# A minibinder for a DUF1830 domain-containing protein

The target, a DUF1830 domain-containing protein from an unclassified Synechococcus (possibly one domain of it): MIECLYSNNSDKMVILKCIGERHFYREKVVMAHELFWFEAPSNSRLEIWKMSSQGQMLEVRADVSDYALNAETTSVKVA

The starting design, an 88-residue minibinder: GDLRVSVRLRGVLITADIPRRKIDPLEPQTGPNQRQQFAVLNDRDERILKLYFLRVARDTLALLVKTPAGERYQVDFPADANEVFLDQ

The predicted pose of the binder on its target:
């Protein structure tokens, strides 16, 4: 499981679908300008669907790793 | 330059200076950038916050804060600002 972040920078809601191995499936409505933090298997696929007059339309297909919060972190001391 | 990040949680103020060169590309993104993730350490080198930055519009960044307990907070701020304050 990896931690992921998706930001809907548009003025319209989207449907986020995450499809992984071992029947992993997650579906989330992400409202306009909403950030969504989620966990998924690292080899999962991510789909972003928008609503149109023709119904749900697939806009983006990607690997969840393209949205992963990577383990590599810069350390900073309190000021 | 640096960005001064101040986070107040239940009356406790935490401040860190984040190197601006490690924050955000010029264009809005729907997902994170590897150079936008920071661990804030106290004087005992303990991780007390994780910070994430994401450009959500041409002129706007989001600061996302995660505590060791898994609490998650967000504030949007102007991309050219020299400081950002999150108060919970």
């Amino acid at each position: 499981m990896i931690e992921c972040l998706y930001s809907n920078n548009s003025d319209k809601m989207v449907i986020l679908k995450c499809i992984g191995e071992r029947h992993f499936y997650r579906e989330k409505v992400v409202m306009a300008h909403e950030l969504f933090w989620f966990e998924a298997p690292s080899n999962s696929r991510l789909e972003i669907w928008k609503m149109s007059s023709q119904g749900q339309m697939l806009e983006v297909r990607a690997d969840v790793s393209d949205y992963a919060l990577n383990a590599e972190t810069t350390s900073v001391k309190v000021a | 330059g640096d960005l001064r990040v101040s986070v107040r949680l239940r009356g406790v103020l935490i401040t860190a200076d984040i190197p601006r060169r490690k924050i955000d590309p010029l264009e809005p993104q729907t997902g994170p950038n590897q150079r936008q993730q920071f661990a804030v350490l106290n004087d005992r080198d303990e991780r007390i916050l994780k910070l994430y930055f994401l450009r959500v519009a041409r002129d706007t960044l989001a600061l996302l804060v995660k505590t060791p307990a898994g609490e998650r907070y967000q504030v949007d701020f102007p991309a050219d600002a020299n400081e950002v304050f999150l108060d919970q």

The site has three parts. The target's C-terminal strand and tail, Thr74 to Ala79, pair backbone to backbone with binder strand 3 and reach strand 2. Target Leu5, Leu35 and Trp37 form a hydrophobic patch, bordered by the acidic Glu3, that faces binder strands 4 to 6. The binder loop before strand 3 lies along target residues 5 to 9 and 67 to 70.

All structures here are computed, as is every verdict on whether an edit strengthens, weakens or maintains binding; none is measured. Each step is compared with the template, the best design so far.

## Strand 3 and the loop before it

Step 1 applies R35Y/Y52T to the starting design. Binder Arg35, in the loop, has no stable partner, while Tyr52, on strand 4, rests against target Trp37 and Leu69. The variant is predicted to bind more tightly and becomes the template.

The new Tyr35 hydrogen-bonds to the backbone of target Ala68, Asn70 and Ala71 and lies against Leu69 and Ala71, whereas binder Thr52 only grazes target Leu69. Binder Lys50 gains a salt bridge to target Glu3, and binder Leu54 reaches target Leu5 and Leu35, though binder Thr30 and Pro32 lose contacts. The tyrosine may anchor the loop, or the smaller threonine may let its neighbours approach; neither edit can be credited alone.

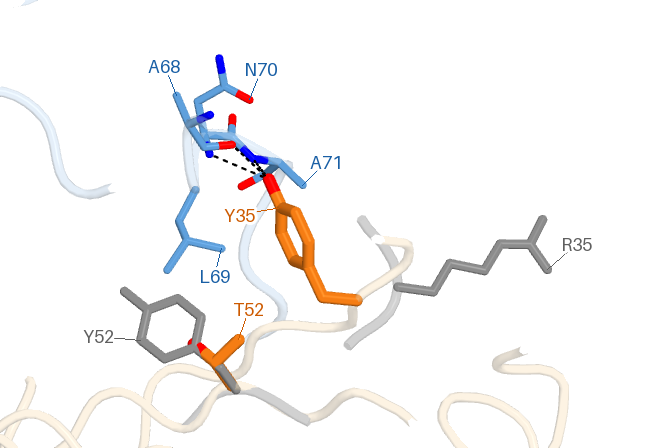
R35Y/Y52T near target Ala68 to Ala71, with the old binder laid onto the new pose, old side chains in gray, new ones in orange and target residues in blue. Each close-up shows one of several predicted models, with close polar atoms joined by dashes; only those that persist from model to model count as bonds in the text.

Step 2, N33P, replaces a loop asparagine that hydrogen-bonds to the backbone of target Leu5. The modelled interface improves, and the edit is carried forward. Pro33 trades that bond for packing against the same leucine. Proline restricts its own backbone, so it probably steadies the loop while offering a nonpolar surface to a nonpolar partner.

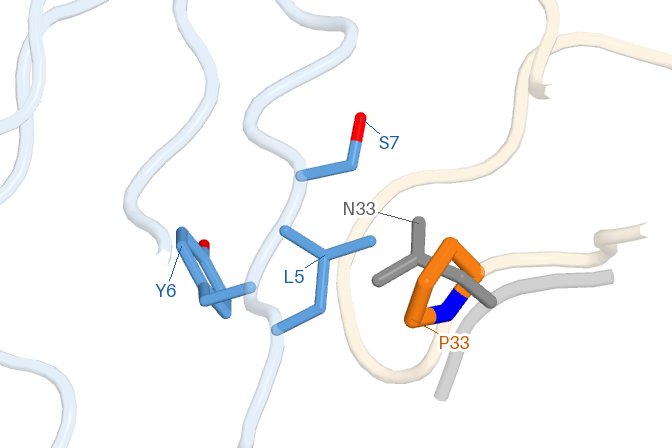
N33P beside target Leu5, Tyr6 and Ser7.

Step 3 is A39M, on strand 3, where the alanine pairs through its backbone with target Thr74 and Val76. The variant scores about level with the template, which stays. Methionine keeps the same hydrogen bonds, as one might expect of a contact made by the main chain.

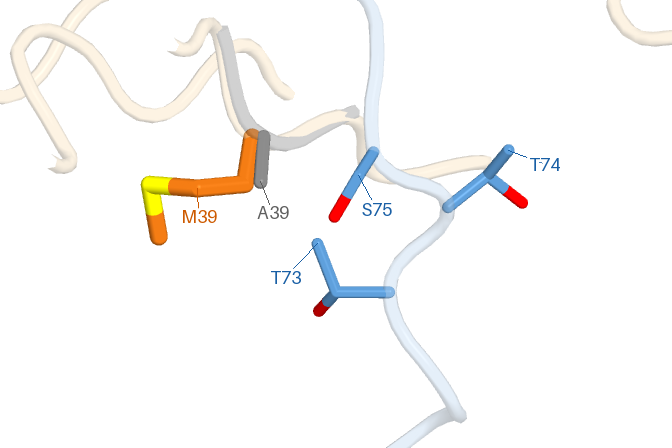
A39M alongside target Thr73, Thr74 and Ser75.

## The hydrophobic patch and strand 2

In step 4, L64F changes a strand 5 leucine that sits against target Leu5 and Trp37. This design is predicted to bind much more weakly and is set aside. Phe64 touches both residues and target Leu35 too, while binder Leu54 loses its contact with that leucine. A rigid, larger ring may crowd a closely fitted patch: touching more residues need not mean fitting better.

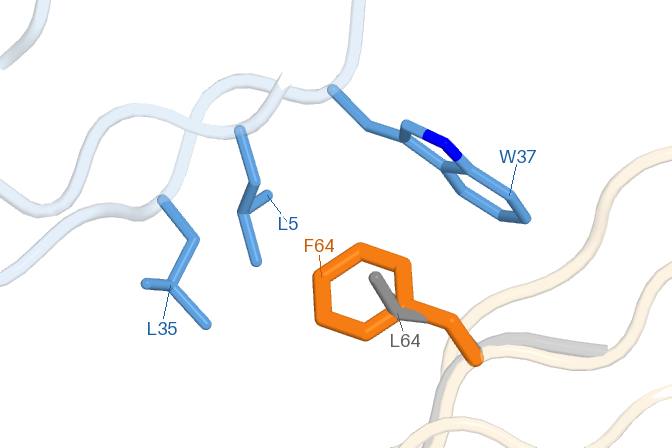
L64F facing target Leu5, Leu35 and Trp37.

Step 5 combines two edits, N42D/L64E. Binder Asn42, in the loop after strand 3, only brushes target Lys77 and Val78, and binder Leu64 covers target Leu5 and Trp37. The modelled interface deteriorates sharply, so neither edit is kept. Asp42 remains marginal, while Glu64 retains target Trp37, loses Leu5 and comes close to the negative charge of Glu3. Repulsion and the cost of burying a carboxylate are plausible causes, although N42D may contribute.

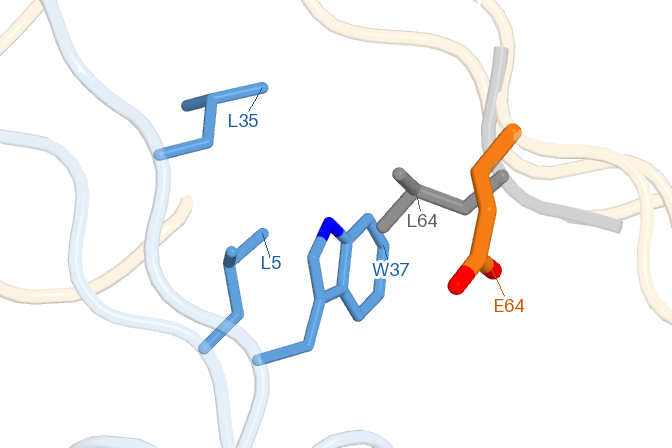
L64E with target Leu5, Leu35 and Trp37.

Step 6, T15M, alters a strand 2 threonine that leans on target Ala79 and shares a backbone hydrogen bond with it. Predicted binding is essentially unchanged, and the template keeps threonine. Met15 preserves the bond but not the packing, which suggests that the side chain matters little here.

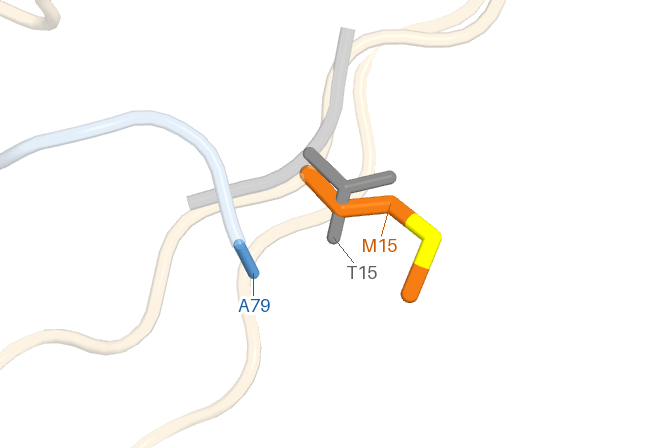
T15M next to target Ala79.

Step 7 tries L64W at the leucine that meets target Leu5 and Trp37. It scores far below the template and is dropped. Trp64 contacts target Leu5, Leu35 and Trp37, but binder Lys66 no longer lies against that tryptophan. All the variants at position 64 are consistent with a space suited to a nonpolar side chain of about leucine's size.

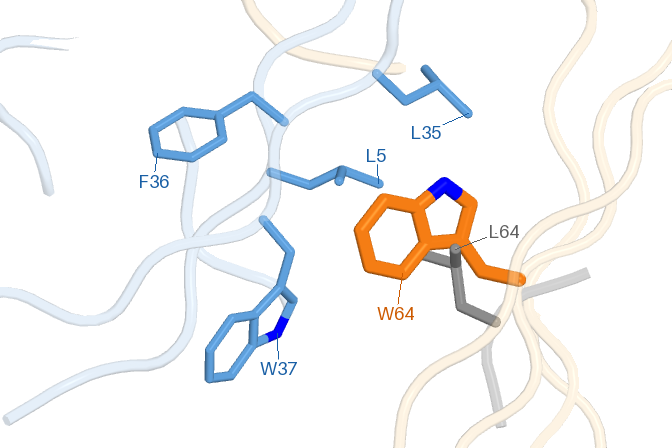
L64W among target Leu5, Leu35, Phe36 and Trp37.

Step 8 is I14P, at a strand 2 isoleucine in only glancing contact with target Val78. The variant is far inferior by the score and is not retained. It cannot be placed reliably on the target, so its contacts are unknown. Proline lacks an amide hydrogen and fits poorly in strands, so it may disturb the binder's own sheet.

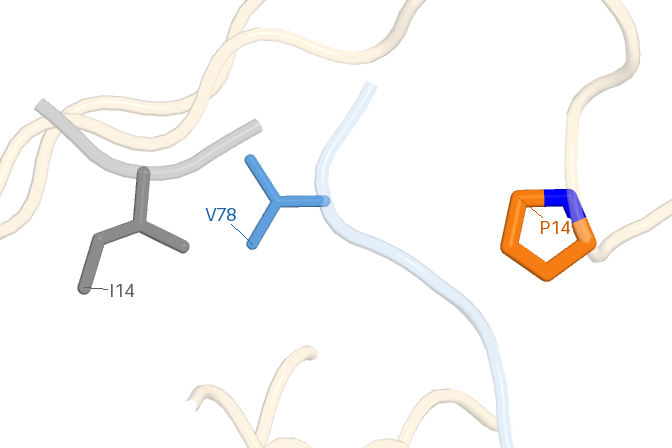
I14P near target Val78, with the variant laid onto the earlier design's pose.

In step 9, Q74A shortens a strand 6 glutamine that rests on target Leu35. The modelled interface is about as good as before, and the template stands. Ala74 makes no lasting contact, so the glutamine's packing appears dispensable.

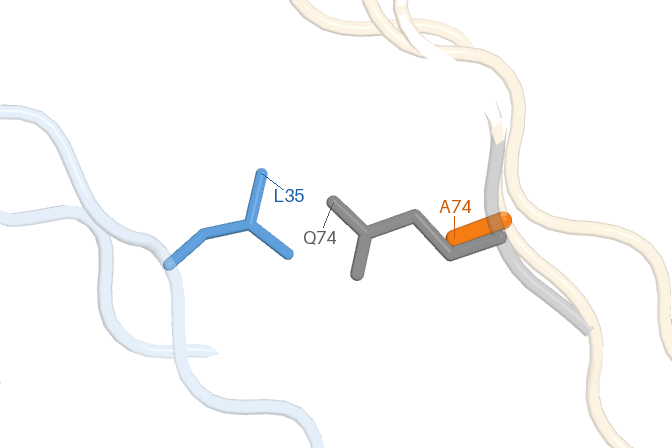
Q74A opposite target Leu35.

Step 10, V65Y, enlarges a strand 5 valine that hardly reaches target Trp37. The two designs score much alike, and valine stays. Tyr65 is just as peripheral, probably because adjacent strand residues point opposite ways and binder Leu64 faces the target. Elsewhere, a salt bridge from binder Arg72 to target Glu39 appears as that from binder Lys50 to target Glu3 disappears.

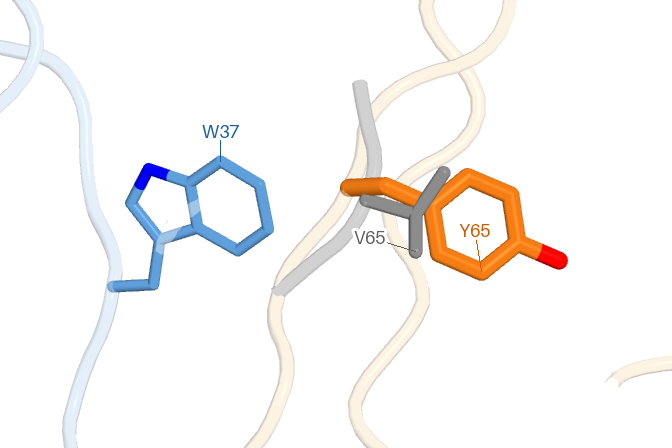
V65Y near target Trp37.

## The binder loop and target Glu3

Step 11 is Y35L. In the template, this loop tyrosine lies against target Leu69 and Ala71 and hydrogen-bonds to the backbone of Asn70 and Ala71. The variant is predicted to bind about equally well, and tyrosine is retained. The leucine still meets target Leu69, while binder Gln37 picks up contacts with target Ala71. Nonpolar packing may suffice at this position, or the glutamine may compensate.

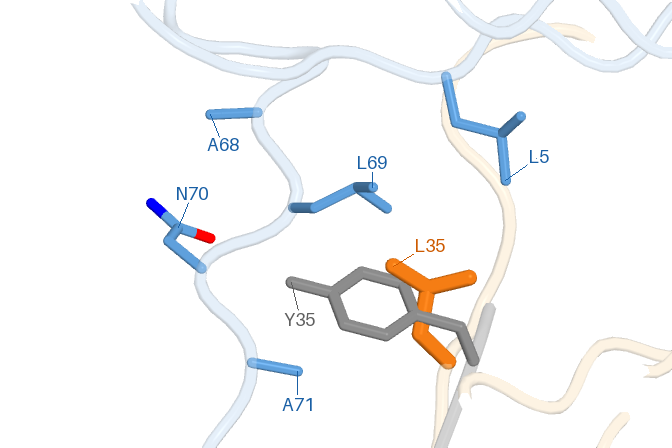
Y35L with target Leu5 and Ala68 to Ala71.

Step 12, P28Q/Q29R, changes two loop residues: the proline sits against target Asn9, and the glutamine skims target Ser7 and Asn9. The score hardly moves, leaving the template as it is. Gln28 has little contact with target Asn9, but the backbone of Arg29 hydrogen-bonds to it, so loss and gain may cancel.

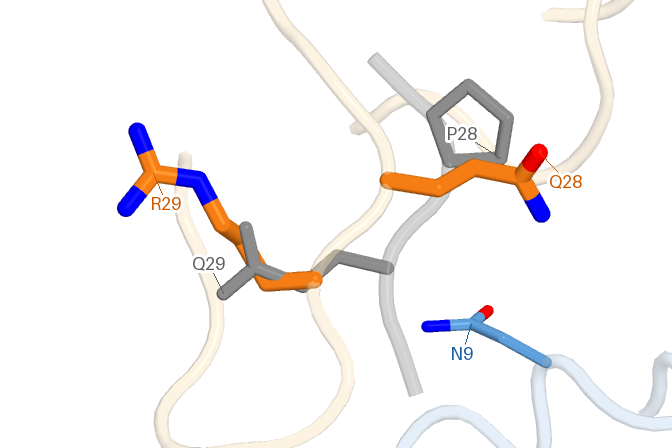
P28Q/Q29R beside target Asn9.

Step 13 makes the edit K50R on strand 4, where the lysine forms a salt bridge with target Glu3. The variant is superior by the score and becomes the template. Arg50 keeps the bridge. Binder Tyr35 gains a hydrogen bond to target Asn70 while letting go of Ala71, and binder Gln37 gains bonds to the backbone of target Asn70 and Glu72. Arginine's longer reach and broad charged group may hold the carboxylate while allowing these neighbours to settle.

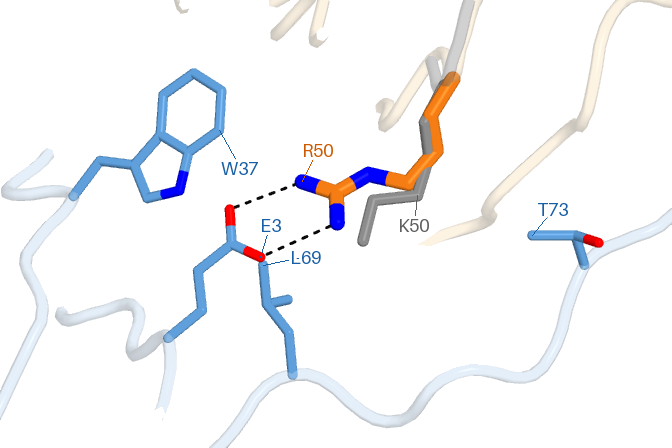
K50R with target Glu3, Trp37, Leu69 and Thr73.

## The margins of the interface

In step 14, D17S removes a charge from strand 2, where the aspartate lightly touches target Val76 and Ala79. Predicted binding holds steady, and the edit is not adopted. Ser17 merely grazes target Val76, so neither side chain seems to contribute much.

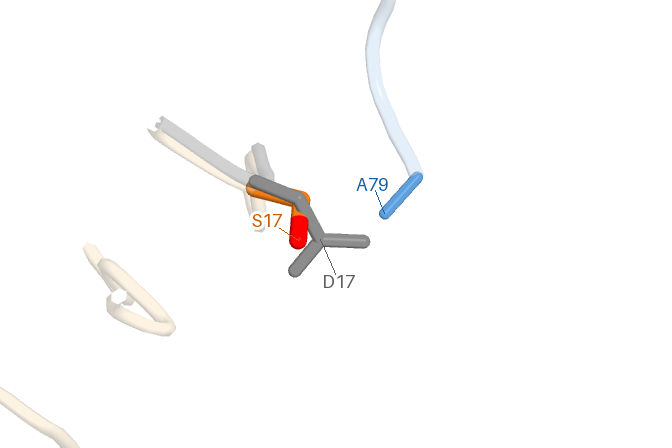
D17S near target Ala79.

Step 15, N42Y, replaces the loop asparagine whose backbone, in this template, hydrogen-bonds to target Lys77. The design is predicted to bind far more weakly and is discarded. Tyr42 loses that bond and only brushes target Val78. Binder Thr15 also parts from target Ala79, and binder Ile18 from target Val76, despite some gains elsewhere. Asparagine readily adopts turn conformations, so it may shape the loop that helps seat the target's tail.

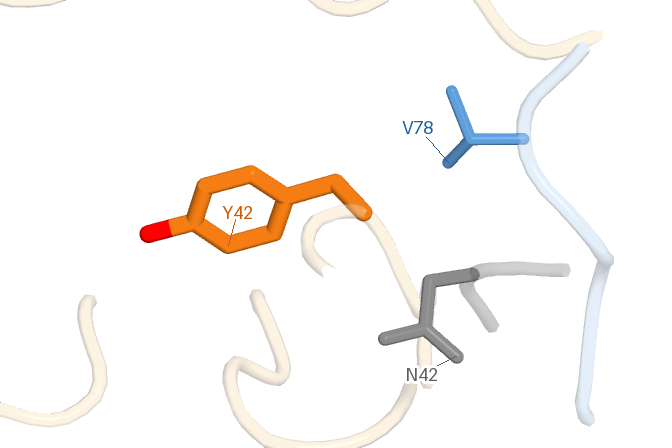
N42Y next to target Val78.

Step 16 is L54V, trimming a strand 4 leucine that contacts target Leu5 and Leu35. The modelled interface improves, and this variant takes over as the template. Val54 keeps only target Leu35, but new packing joins binder Gln37 to target Leu69, binder Arg50 to target Thr73, and binder Ala57 to target His33. Valine is compact and favors strands, which may let the sheet sit closer.

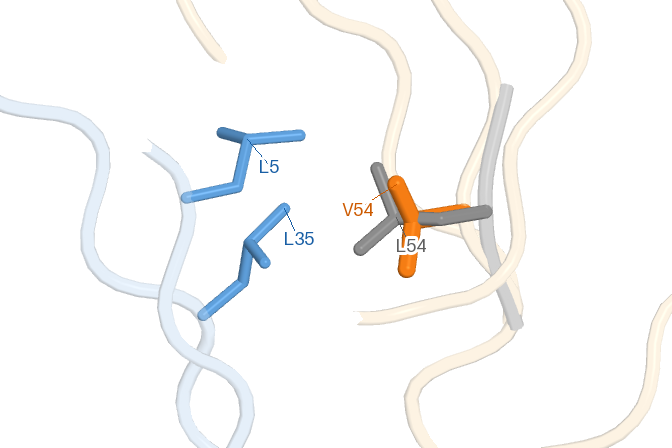
L54V facing target Leu5 and Leu35.

Step 17, T30P, changes a loop threonine that hydrogen-bonds to the backbone of target Asn9. It scores below the template, so threonine stays. Pro30 scarcely reaches that asparagine. Binder Gln29 and Gly31 lose backbone bonds to target Ser7, and the bond to target Asn9 from binder Pro28 gives way to one from Gln29. Proline has no hydroxyl and probably imposes a shape that suits this part of the loop less well than it suits position 33.

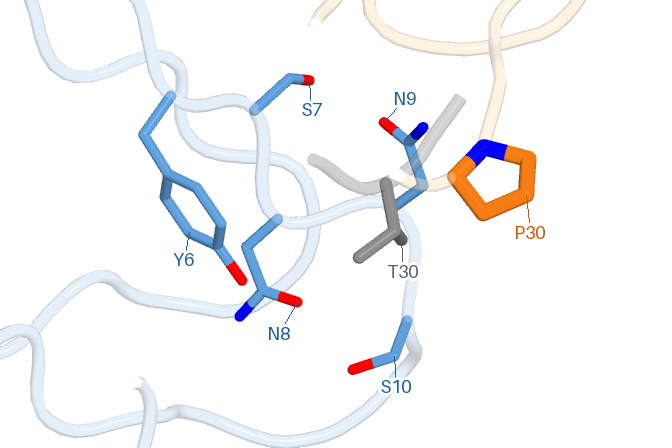
T30P along target Tyr6 to Ser10.

Step 18 is A16E, at a strand 2 alanine in faint contact with target Val76, Lys77 and Ala79. The variant is predicted to bind more weakly and is not kept. Glu16 lies against target Val76 and Val78 and hydrogen-bonds to the latter's backbone, but binder Thr15 loses its hold on target Ala79. A long, charged side chain beside these valines may displace the tail.

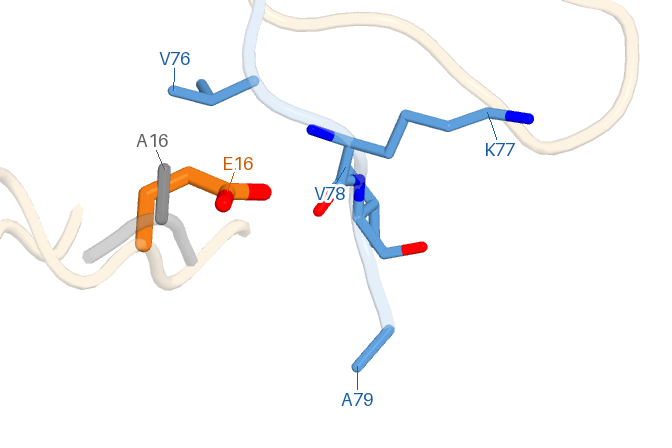
A16E beside target Val76 to Ala79.

## The whole interface

The best design of the series is that of step 16. It carries N33P/R35Y/K50R/Y52T/L54V, scores far above the start and has a confidently predicted interface.

Its sequence: GDLRVSVRLRGVLITADIPRRKIDPLEPQTGPPQYQQFAVLNDRDERILRLTFVRVARDTLALLVKTPAGERYQVDFPADANEVFLDQ

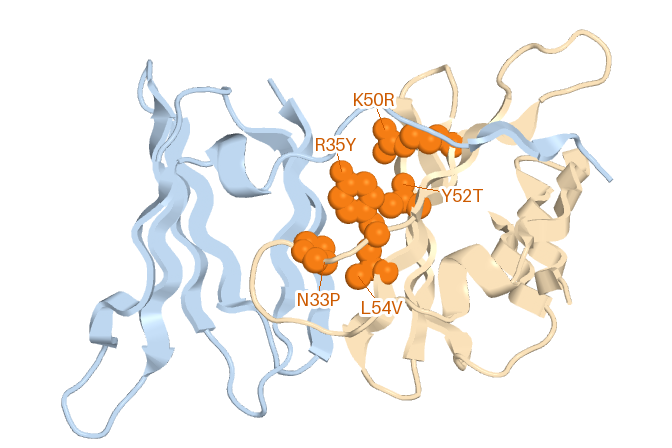
The whole final complex, with the target in pale blue, the binder in pale orange and side chains that differ from the start as orange spheres.

The predictions favor a binder built around strand pairing, with binder Gln37, Ala39 and Leu41 bonding to the backbone of target Thr74, Val76 and Val78. At the tail, they favor keeping binder Asn42, a small residue at 16 and the backbone bond from position 15 to target Ala79.

Over the patch of target Leu5, Leu35 and Trp37, they favor modest aliphatic side chains: leucine at binder position 64 and valine at 54. Target Glu3 is met by positive charge from binder Lys66 and position 50, where arginine is preferred to lysine. In the binder loop, the favored residues are threonine at 30, proline at 33, and tyrosine or leucine at 35 to cover target Leu69.

Binder positions 15, 17, 28, 29, 39, 65 and 74 tolerate the substitutions tried. The predictions argue against aromatic bulk at 42 or 64, glutamate at 16 and probably at 64, and proline at 14 or 30.